# Fitting a minibinder to a VapC toxin

The binder covers a mostly helical patch on a Deinococcus VapC family toxin, part of a type II toxin-antitoxin system. Aromatic and aliphatic side chains lie there among glutamines, charged residues and short loops.

Target sequence: MSEDGPVVLDASAVLAYLQAGTGWERVETVLVGALMSTVNFSEVLAKVAERGGQPAAVDQQLRPQLELVPFSAGHALAAAVLRPLTRHLGLSLEDRACLTLGLERGANVLTTDKAWTGLDPSYRVEVLR

Starting minibinder, 68 residues: MSRRERDKARGKRKLFRAFKRRLKKNPGMSPEELVPEVSSSLPPPFFLFFGISDEEAEEVAEEAKEEA

Computed backbone of the complex, before any changes:
């Protein structure tokens, strides 16, 4: 029996991995086959570009390892419904896209953002330390 | 200094500290031995994120060796 079930990565978790930041080893252990919304993937690549890195090369390295899930109209509706429920935590649309995917797939969601500890336990969030 | 240059400097400081830690355990390692050893303990896209070249990594290893 696997304790790790399906995993969804938010952008902050992947950014921690890329930078060898806090929690990066935990991300590495689940990276192959981890789920990620294309919204969050774009967010990661944008940060690489803003920082002067090589986003196309990061894409080529990461894309074969991840299970990227296109952001659909259904996801857009679900993310919109989450806004009033998560407004007090300041979660962005990108954060809600990530949560939507996590709920859809029954997955454990990894993030570095401690604000996510304020979410209902049904979201199954793991805050990286 | 630009944002890109600040981020690269931060990446180099992380790398420098990793080299220093490895040298503390094995003080006799050369820069040629240090770079591959430490790189294997980092996430593969680390250098892509920070834009650190092979030459720059070797320079950082030499600096760590001099300070160690």
């Amino acid at each position: 029996m696997s304790e790790d079930g399906p995993v969804v990565l938010d952008a902050s978790a992947v950014l921690a991995y890329l930078q060898a930041g806090t929690g990066w080893e935990r991300v590495e252990t689940v990276l192959v086959g981890a789920l990620m919304s294309t919204v969050n993937f774009s967010e990661v690549l944008a940060k690489v570009a803003e920082r002067g890195g090589q986003p196309a090369a990061v894409d080529q390295q990461l894309r074969p390892q991840l299970e990227l899930v296109p952001f659909s109209a259904g996801h857009a509706l679900a993310a919109a419904v989450l806004r009033p429920l998560t407004r007090h935590l300041g979660l962005s649309l990108e954060d809600r896209a990530c949560l939507t995917l996590g709920l859809e797939r029954g997955a454990n969601v990894l993030t570095t953002d401690k604000a996510w500890t304020g979410l209902d336990p049904s979201y199954r969030v793991e805050v990286l330390r | 200094m630009s944002r890109r240059e600040r981020d690269k400097a931060r990446g180099k400081r992380k790398l420098f500290r990793a080299f220093k830690r490895r040298l503390k355990k094995n003080p006799g390692m050369s820069p040629e031995e240090l770079v591959p050893e430490v790189s294997s303990s980092l996430p593969p896209p680390f250098f892509l994120f920070f834009g650190i070249s092979d030459e720059e990594a070797e320079e950082v290893a030499e600096e760590a060796k001099e300070e160690a």

One side of the patch includes the target's Tyr17, Leu18, Gln19, Ala20 and Trp24, and the other runs from Val48 through Arg51 to Gln61. The binder meets it with helix 1, a proline-rich loop and the start of helix 3.

All structures here, and every judgment that a mutation strengthens, weakens or preserves binding, come from computation rather than measurement. Each variant is made from and compared with the parent, meaning the best design so far.

## The proline loop and the start of helix 3

Phe46 to Ile is assessed, and the predicted verdict is a large loss. In the parent, this helix 3 residue rests against the target's Gln19 and Ala20. Isoleucine is also hydrophobic, but it branches close to the backbone and has no flat ring. The variant cannot be placed reliably on the target, so a shape mismatch is only an inference.

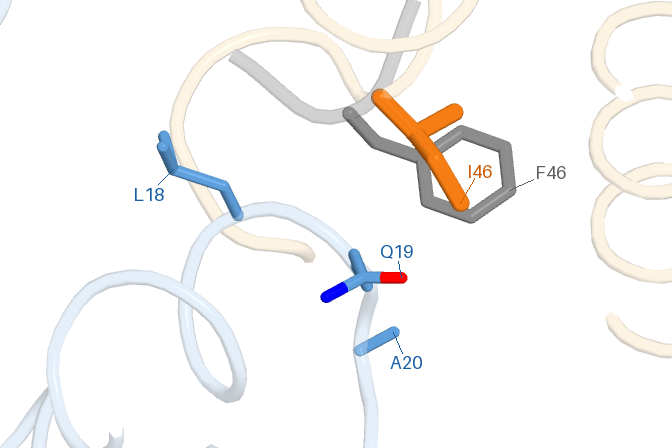
Phe46 to Ile, with the old side chain in gray, the new one in orange, and the target's Leu18, Gln19 and Ala20 in blue. Only one of the repeated predictions is pictured each time, with dashes for its possible hydrogen bonds; the discussion ignores those that don't recur across predictions.

Pro45 to Ser renders the binder less potent in the prediction. This loop proline nestles against the target's Tyr17, Leu18 and Gln61, whereas serine yields no dependable bound structure. A small polar residue probably gives up both nonpolar contact and the backbone restraint of the proline ring.

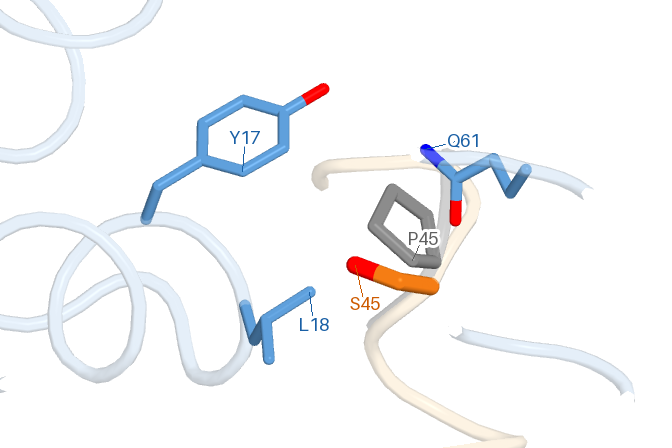
Pro45 to Ser beside the target's Tyr17, Leu18 and Gln61.

Pro45 to Arg is evaluated for its effect on binding, and the computed call is strongly unfavorable. Its placement is uncertain, but a long, charged side chain seems poorly suited to the space that proline fills beside the target's Tyr17 and Leu18.

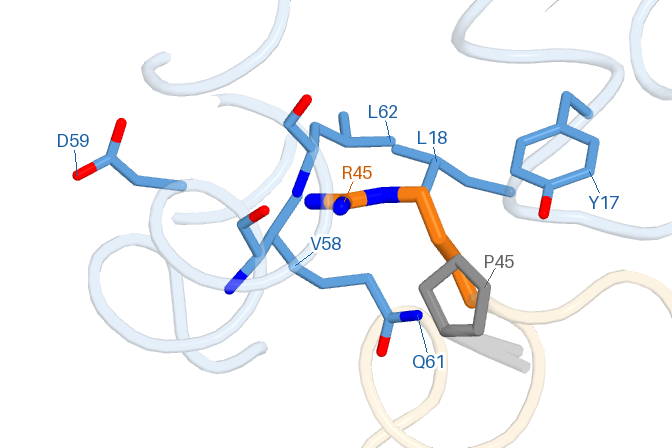
Pro45 to Arg, laid onto the parent's pose, near the target's Tyr17, Leu18, Val58 and Gln61.

For Phe46 to Trp, the predicted verdict is a loss. Tryptophan keeps an aromatic face, yet its larger ring system may not fit where phenylalanine meets the target's Gln19 and Ala20. The modelled complex is too uncertain to confirm this.

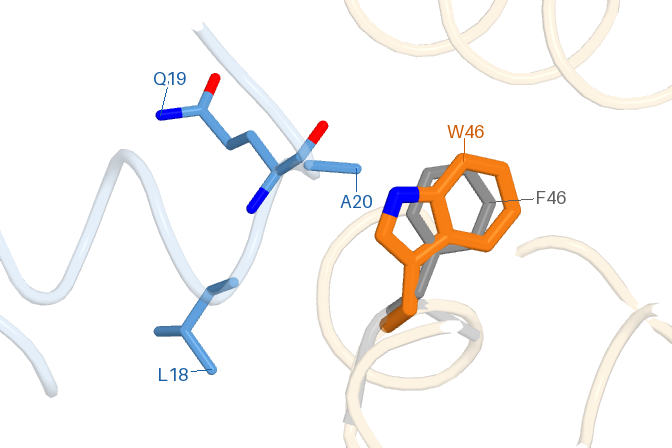
Phe46 to Trp beside the target's Leu18, Gln19 and Ala20.

## Helix 1 and the loop region

Arg3 to His leaves the binder's predicted potency about the same. Near the start of helix 1, the arginine only grazes the target's Glu50, and histidine makes no lasting contact. There appears to be little interaction to lose, and the parent keeps Arg3.

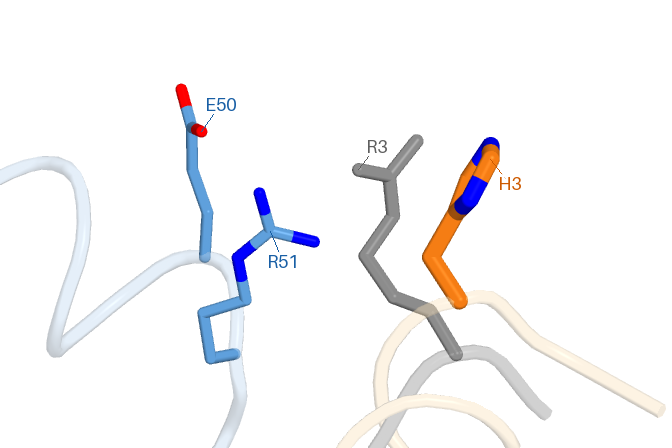
Arg3 to His near the target's Glu50 and Arg51.

Pro44 to Ala is evaluated, and the computed call is neutral. This loop proline lies at the fringe of the target's Tyr17, Glu28 and Gln61, and alanine still brushes Tyr17 and Gln61. Its ring seems to matter less than that of neighboring Pro45. The mutation is not carried forward.

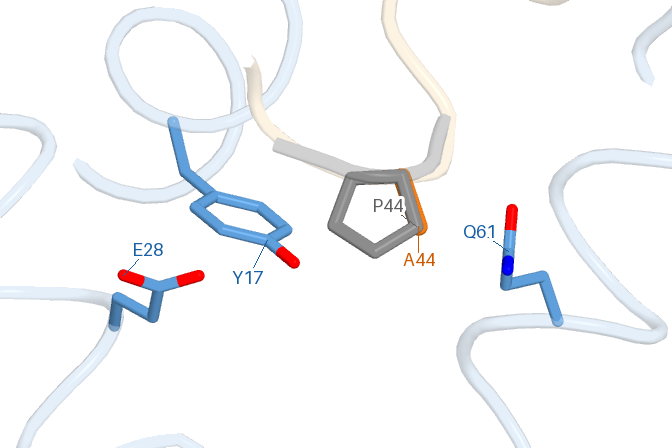
Pro44 to Ala near the target's Tyr17, Glu28 and Gln61.

Lys14 to Val is assessed, with a loss as the predicted verdict. From helix 1, the lysine hydrogen bonds to the target's backbone at Gln19 and Ala20. Valine is short and its side chain cannot donate a hydrogen bond, a plausible explanation, although the variant has no trustworthy bound model.

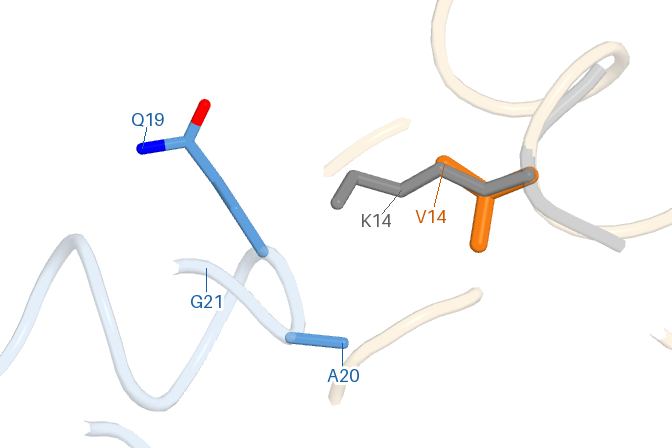
Lys14 to Val beside the target's Gln19, Ala20 and Gly21.

Pro43 to Lys is expected to make the binder less potent. This loop proline sits against the target's Tyr17, Ala20 and Trp24, and proline rings often pair well with aromatic faces. A flexible, charged lysine probably fits less neatly, though where the variant sits is unresolved.

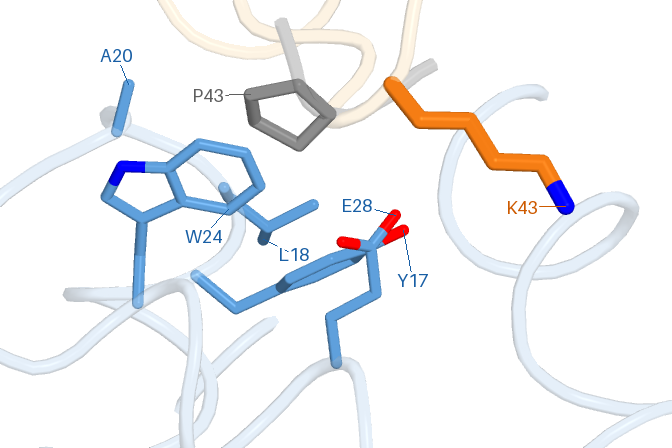
Pro43 to Lys near the target's Tyr17, Ala20, Trp24 and Glu28.

Pro45 to His is evaluated, and the predicted effect is strongly unfavorable. No reliable arrangement replaces proline's contacts with the target's Tyr17, Leu18 and Gln61. Taken with serine and arginine, histidine suggests that this site prefers a compact, rigid, nonpolar residue and tolerates added bulk especially poorly.

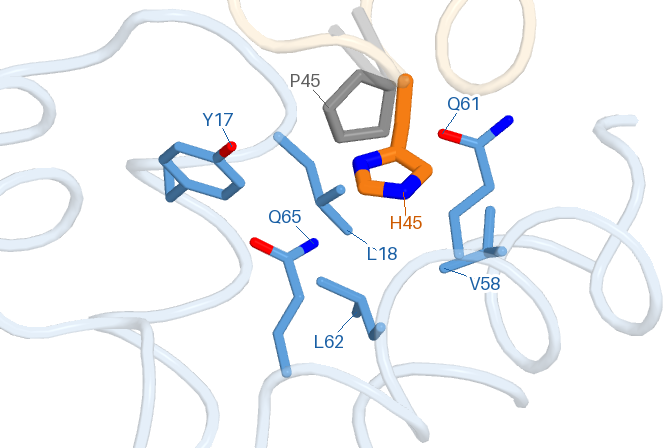
Pro45 to His among the target's Tyr17, Leu18, Gln61 and Leu62.

For Phe46 to Val, the computed verdict is a large loss. The ring that covers the target's Gln19 and Ala20 is gone, and the binder's position becomes uncertain. Valine and isoleucine both cost more than tryptophan, which suggests that a flat aromatic face matters beyond hydrophobicity alone. The starting design is still the parent.

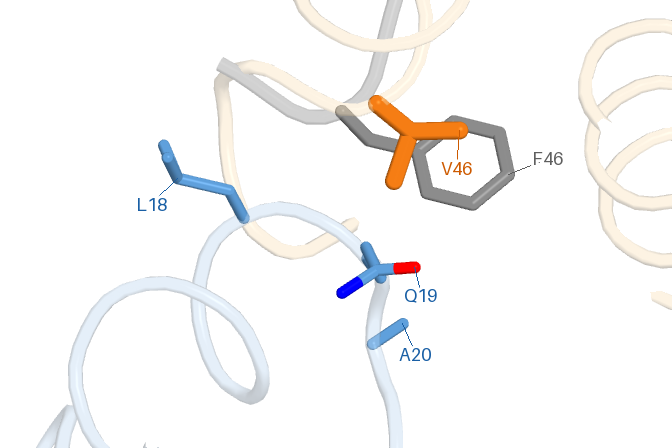
Phe46 to Val beside the target's Leu18, Gln19 and Ala20.

## Helices 1 and 3 around the target's Arg51

Phe49 to Tyr renders the binder more potent in the prediction. On helix 3, phenylalanine contacts the target's Leu15, Leu18, Gln19, Val48 and Arg51. Tyrosine keeps the packing with Leu18, Gln19 and Val48. Its hydroxyl may suit the polar groups nearby, though the packing changes alone do not explain the gain. This variant becomes the parent.

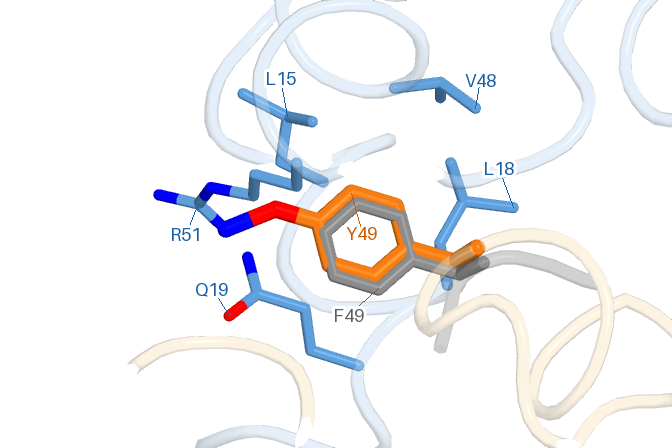
Phe49 to Tyr among the target's Leu15, Leu18, Gln19, Val48 and Arg51.

Arg3 to Pro is evaluated, and the computed call is favorable. In this parent, Arg3 lies near the target's Arg51, another positive charge, whereas proline rests against it. The binder's Arg4 trades packing against Arg51 for hydrogen bonds to the target backbone at Arg51 and Gly52, while its Leu48 loses a backbone hydrogen bond to the target's Gln54.

Relief of repulsion may help, but the neutral result for histidine in the earlier parent suggests that removing charge is not the whole story. Proline, often well tolerated in the first turn of a helix, may also settle the local backbone. Pro3 joins Tyr49 in the parent.

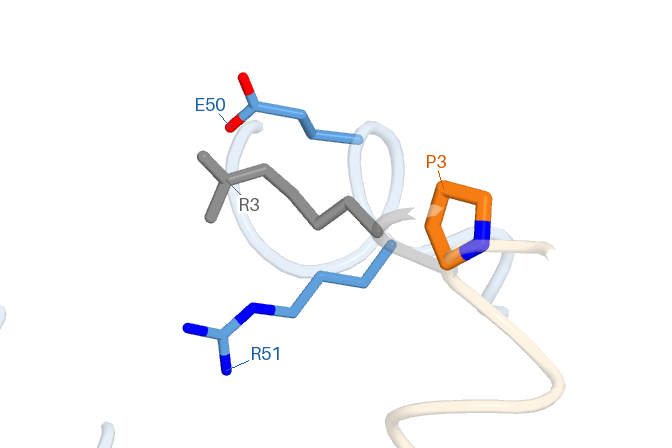
Arg3 to Pro near the target's Glu50 and Arg51.

Lys20 to Arg is assessed, and the predicted verdict is neutral. Farther along helix 1, neither side chain engages the target consistently, and the positive charge is conserved. The parent keeps Lys20.

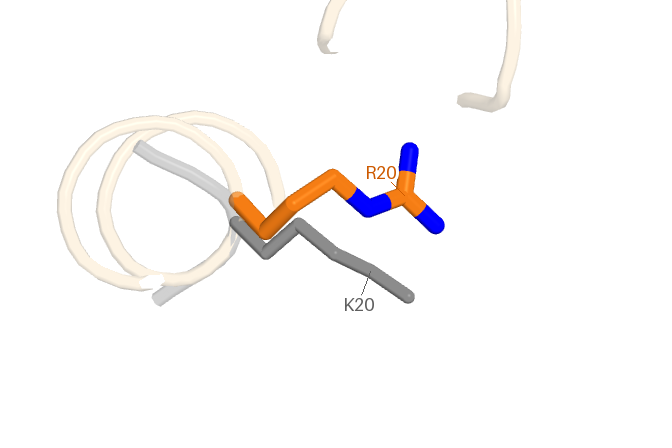
Lys20 to Arg, with no target residue close enough to be drawn.

Tyr49 to Ser is predicted to make the binder far less potent. In the current parent, tyrosine lies against the target's Leu18, Gln19 and Val48 and hydrogen bonds to Gln19 and Arg51. Serine reaches only Leu18, touching it and bonding to its backbone, and probably leaves much of the site empty. The contacts that arrived with Pro3 also disappear.

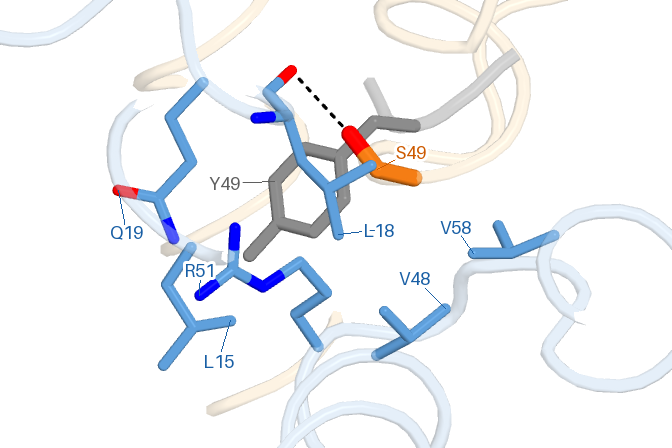
Tyr49 to Ser among the target's Leu18, Gln19, Val48 and Arg51.

## Across the face from the target's Leu18 to Arg51

Pro45 to Ser is evaluated in the parent carrying Pro3 and Tyr49, and the computed call is strongly unfavorable. Serine retains contact with the target's Leu18 but loses Tyr17 and Gln61. This supports the idea that the proline ring bridges these residues, a role the gains elsewhere do not replace.

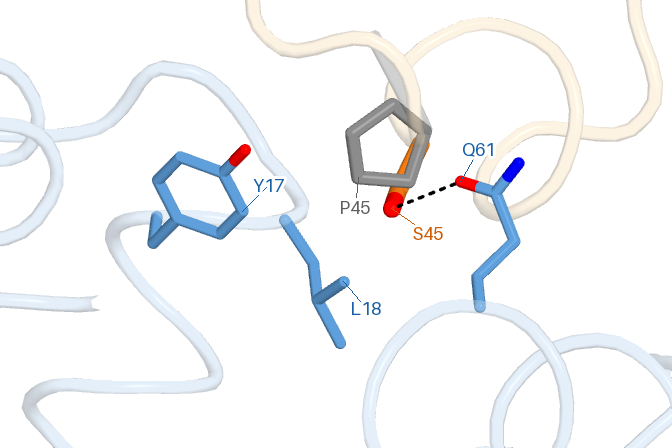
Pro45 to Ser with the target's Tyr17, Leu18 and Gln61.

For Asp7 to Ala, the predicted verdict is a large loss. On helix 1, aspartate lies against the target's Arg51 and forms a salt bridge with it. Alanine still touches Arg51, but probably offers too little surface to compensate for the lost charge pair. The binder also loses Pro3's contact and Arg4's backbone bond with Arg51, along with Arg10's hydrogen bond to the target's Gln19.

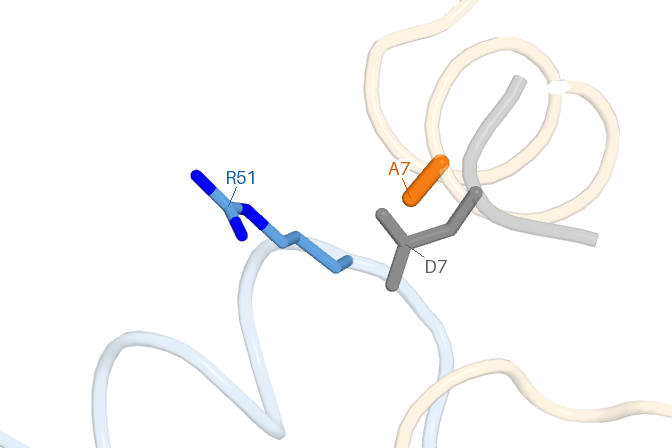
Asp7 to Ala beside the target's Arg51.

Leu48 to Ala renders the binder about equally potent in the prediction. This helix 3 leucine contacts the target's Ala57 and Val58. Alanine keeps Ala57 and regains the backbone hydrogen bond with the target's Gln54, which may offset its smaller size. The contacts that arrived with Pro3 vanish here too, so their loss alone need not be costly. Leu48 stays in the parent.

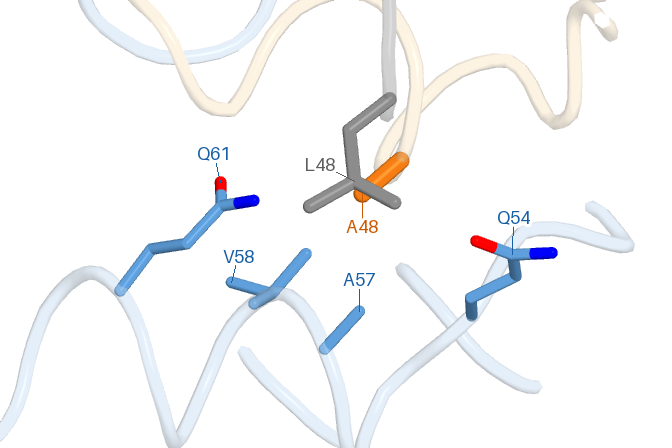
Leu48 to Ala near the target's Gln54, Ala57, Val58 and Gln61.

Tyr49 to Met is evaluated, and the predicted call is strongly unfavorable. Methionine reaches the target's Leu15, Leu18, Gln19, Val48 and Arg51, as the original phenylalanine does, but lacks tyrosine's hydrogen bonds to Gln19 and Arg51. Touching the same neighbors is apparently not enough, and the rigid ring and its hydroxyl probably both contribute.

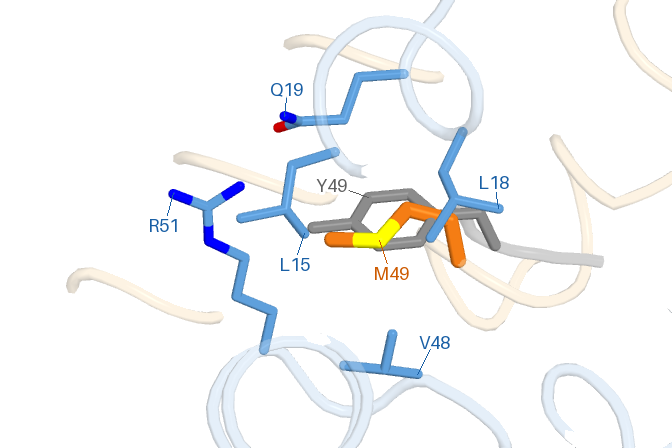
Tyr49 to Met among the target's Leu15, Leu18, Gln19, Val48 and Arg51.

Asp7 to Leu is assessed, and the predicted verdict is a gain. Leucine gives up the salt bridge but stays against the target's Arg51. Elsewhere, the binder's Pro44 settles onto the target's Tyr17, and the contacts that arrived with Pro3 are lost. Since alanine removes the same charge and fares much worse, leucine's larger nonpolar surface probably compensates by covering more of the arginine side chain. Leu7 is carried forward.

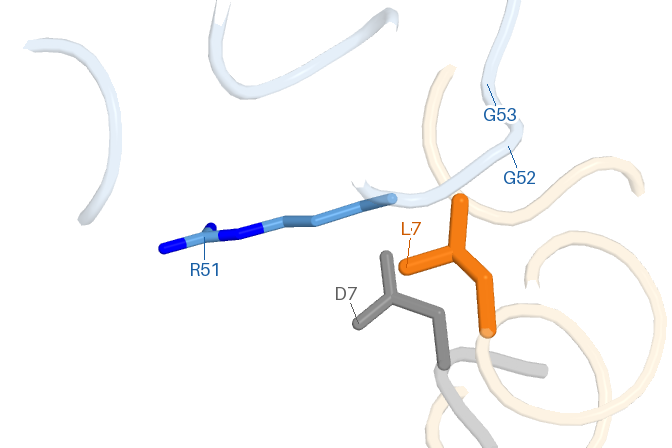
Asp7 to Leu beside the target's Arg51, Gly52 and Gly53.

## The interface as a whole

The best design combines Arg3 to Pro, Asp7 to Leu and Phe49 to Tyr. It is predicted to bind far better than the starting design, and its interface is modelled with confidence.

Final sequence: MSPRERLKARGKRKLFRAFKRRLKKNPGMSPEELVPEVSSSLPPPFFLYFGISDEEAEEVAEEAKEEA

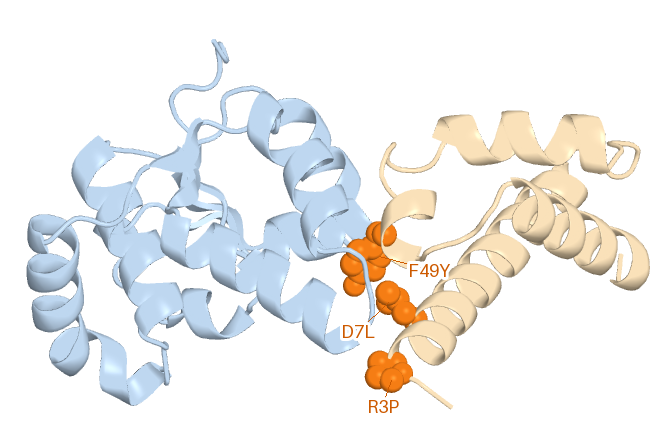
The final complex, with the target in pale blue, the binder in pale orange, and the side chains that differ from the start as orange spheres.

The predictions favor a binder that lays rings over the target's Tyr17 to Ala20 stretch and its neighbors: compact prolines at binder positions 43 and 45, phenylalanine at 46, and tyrosine at 49, which combines packing with a hydrogen bond to the target's Arg51. On helix 1, they favor leucine at 7 against that same arginine, proline at 3, and lysine at 14, long enough to reach the target's Ala20. Binder positions 20, 44 and 48 tolerate the one substitution tried at each.

The predictions argue against polar or bulky replacements for Pro45, lysine at 43, branched aliphatic residues or an oversized ring at 46, valine at 14, and loss of the aromatic ring at 49. At position 7, they favor giving up the salt bridge only when a sizeable nonpolar side chain takes its place.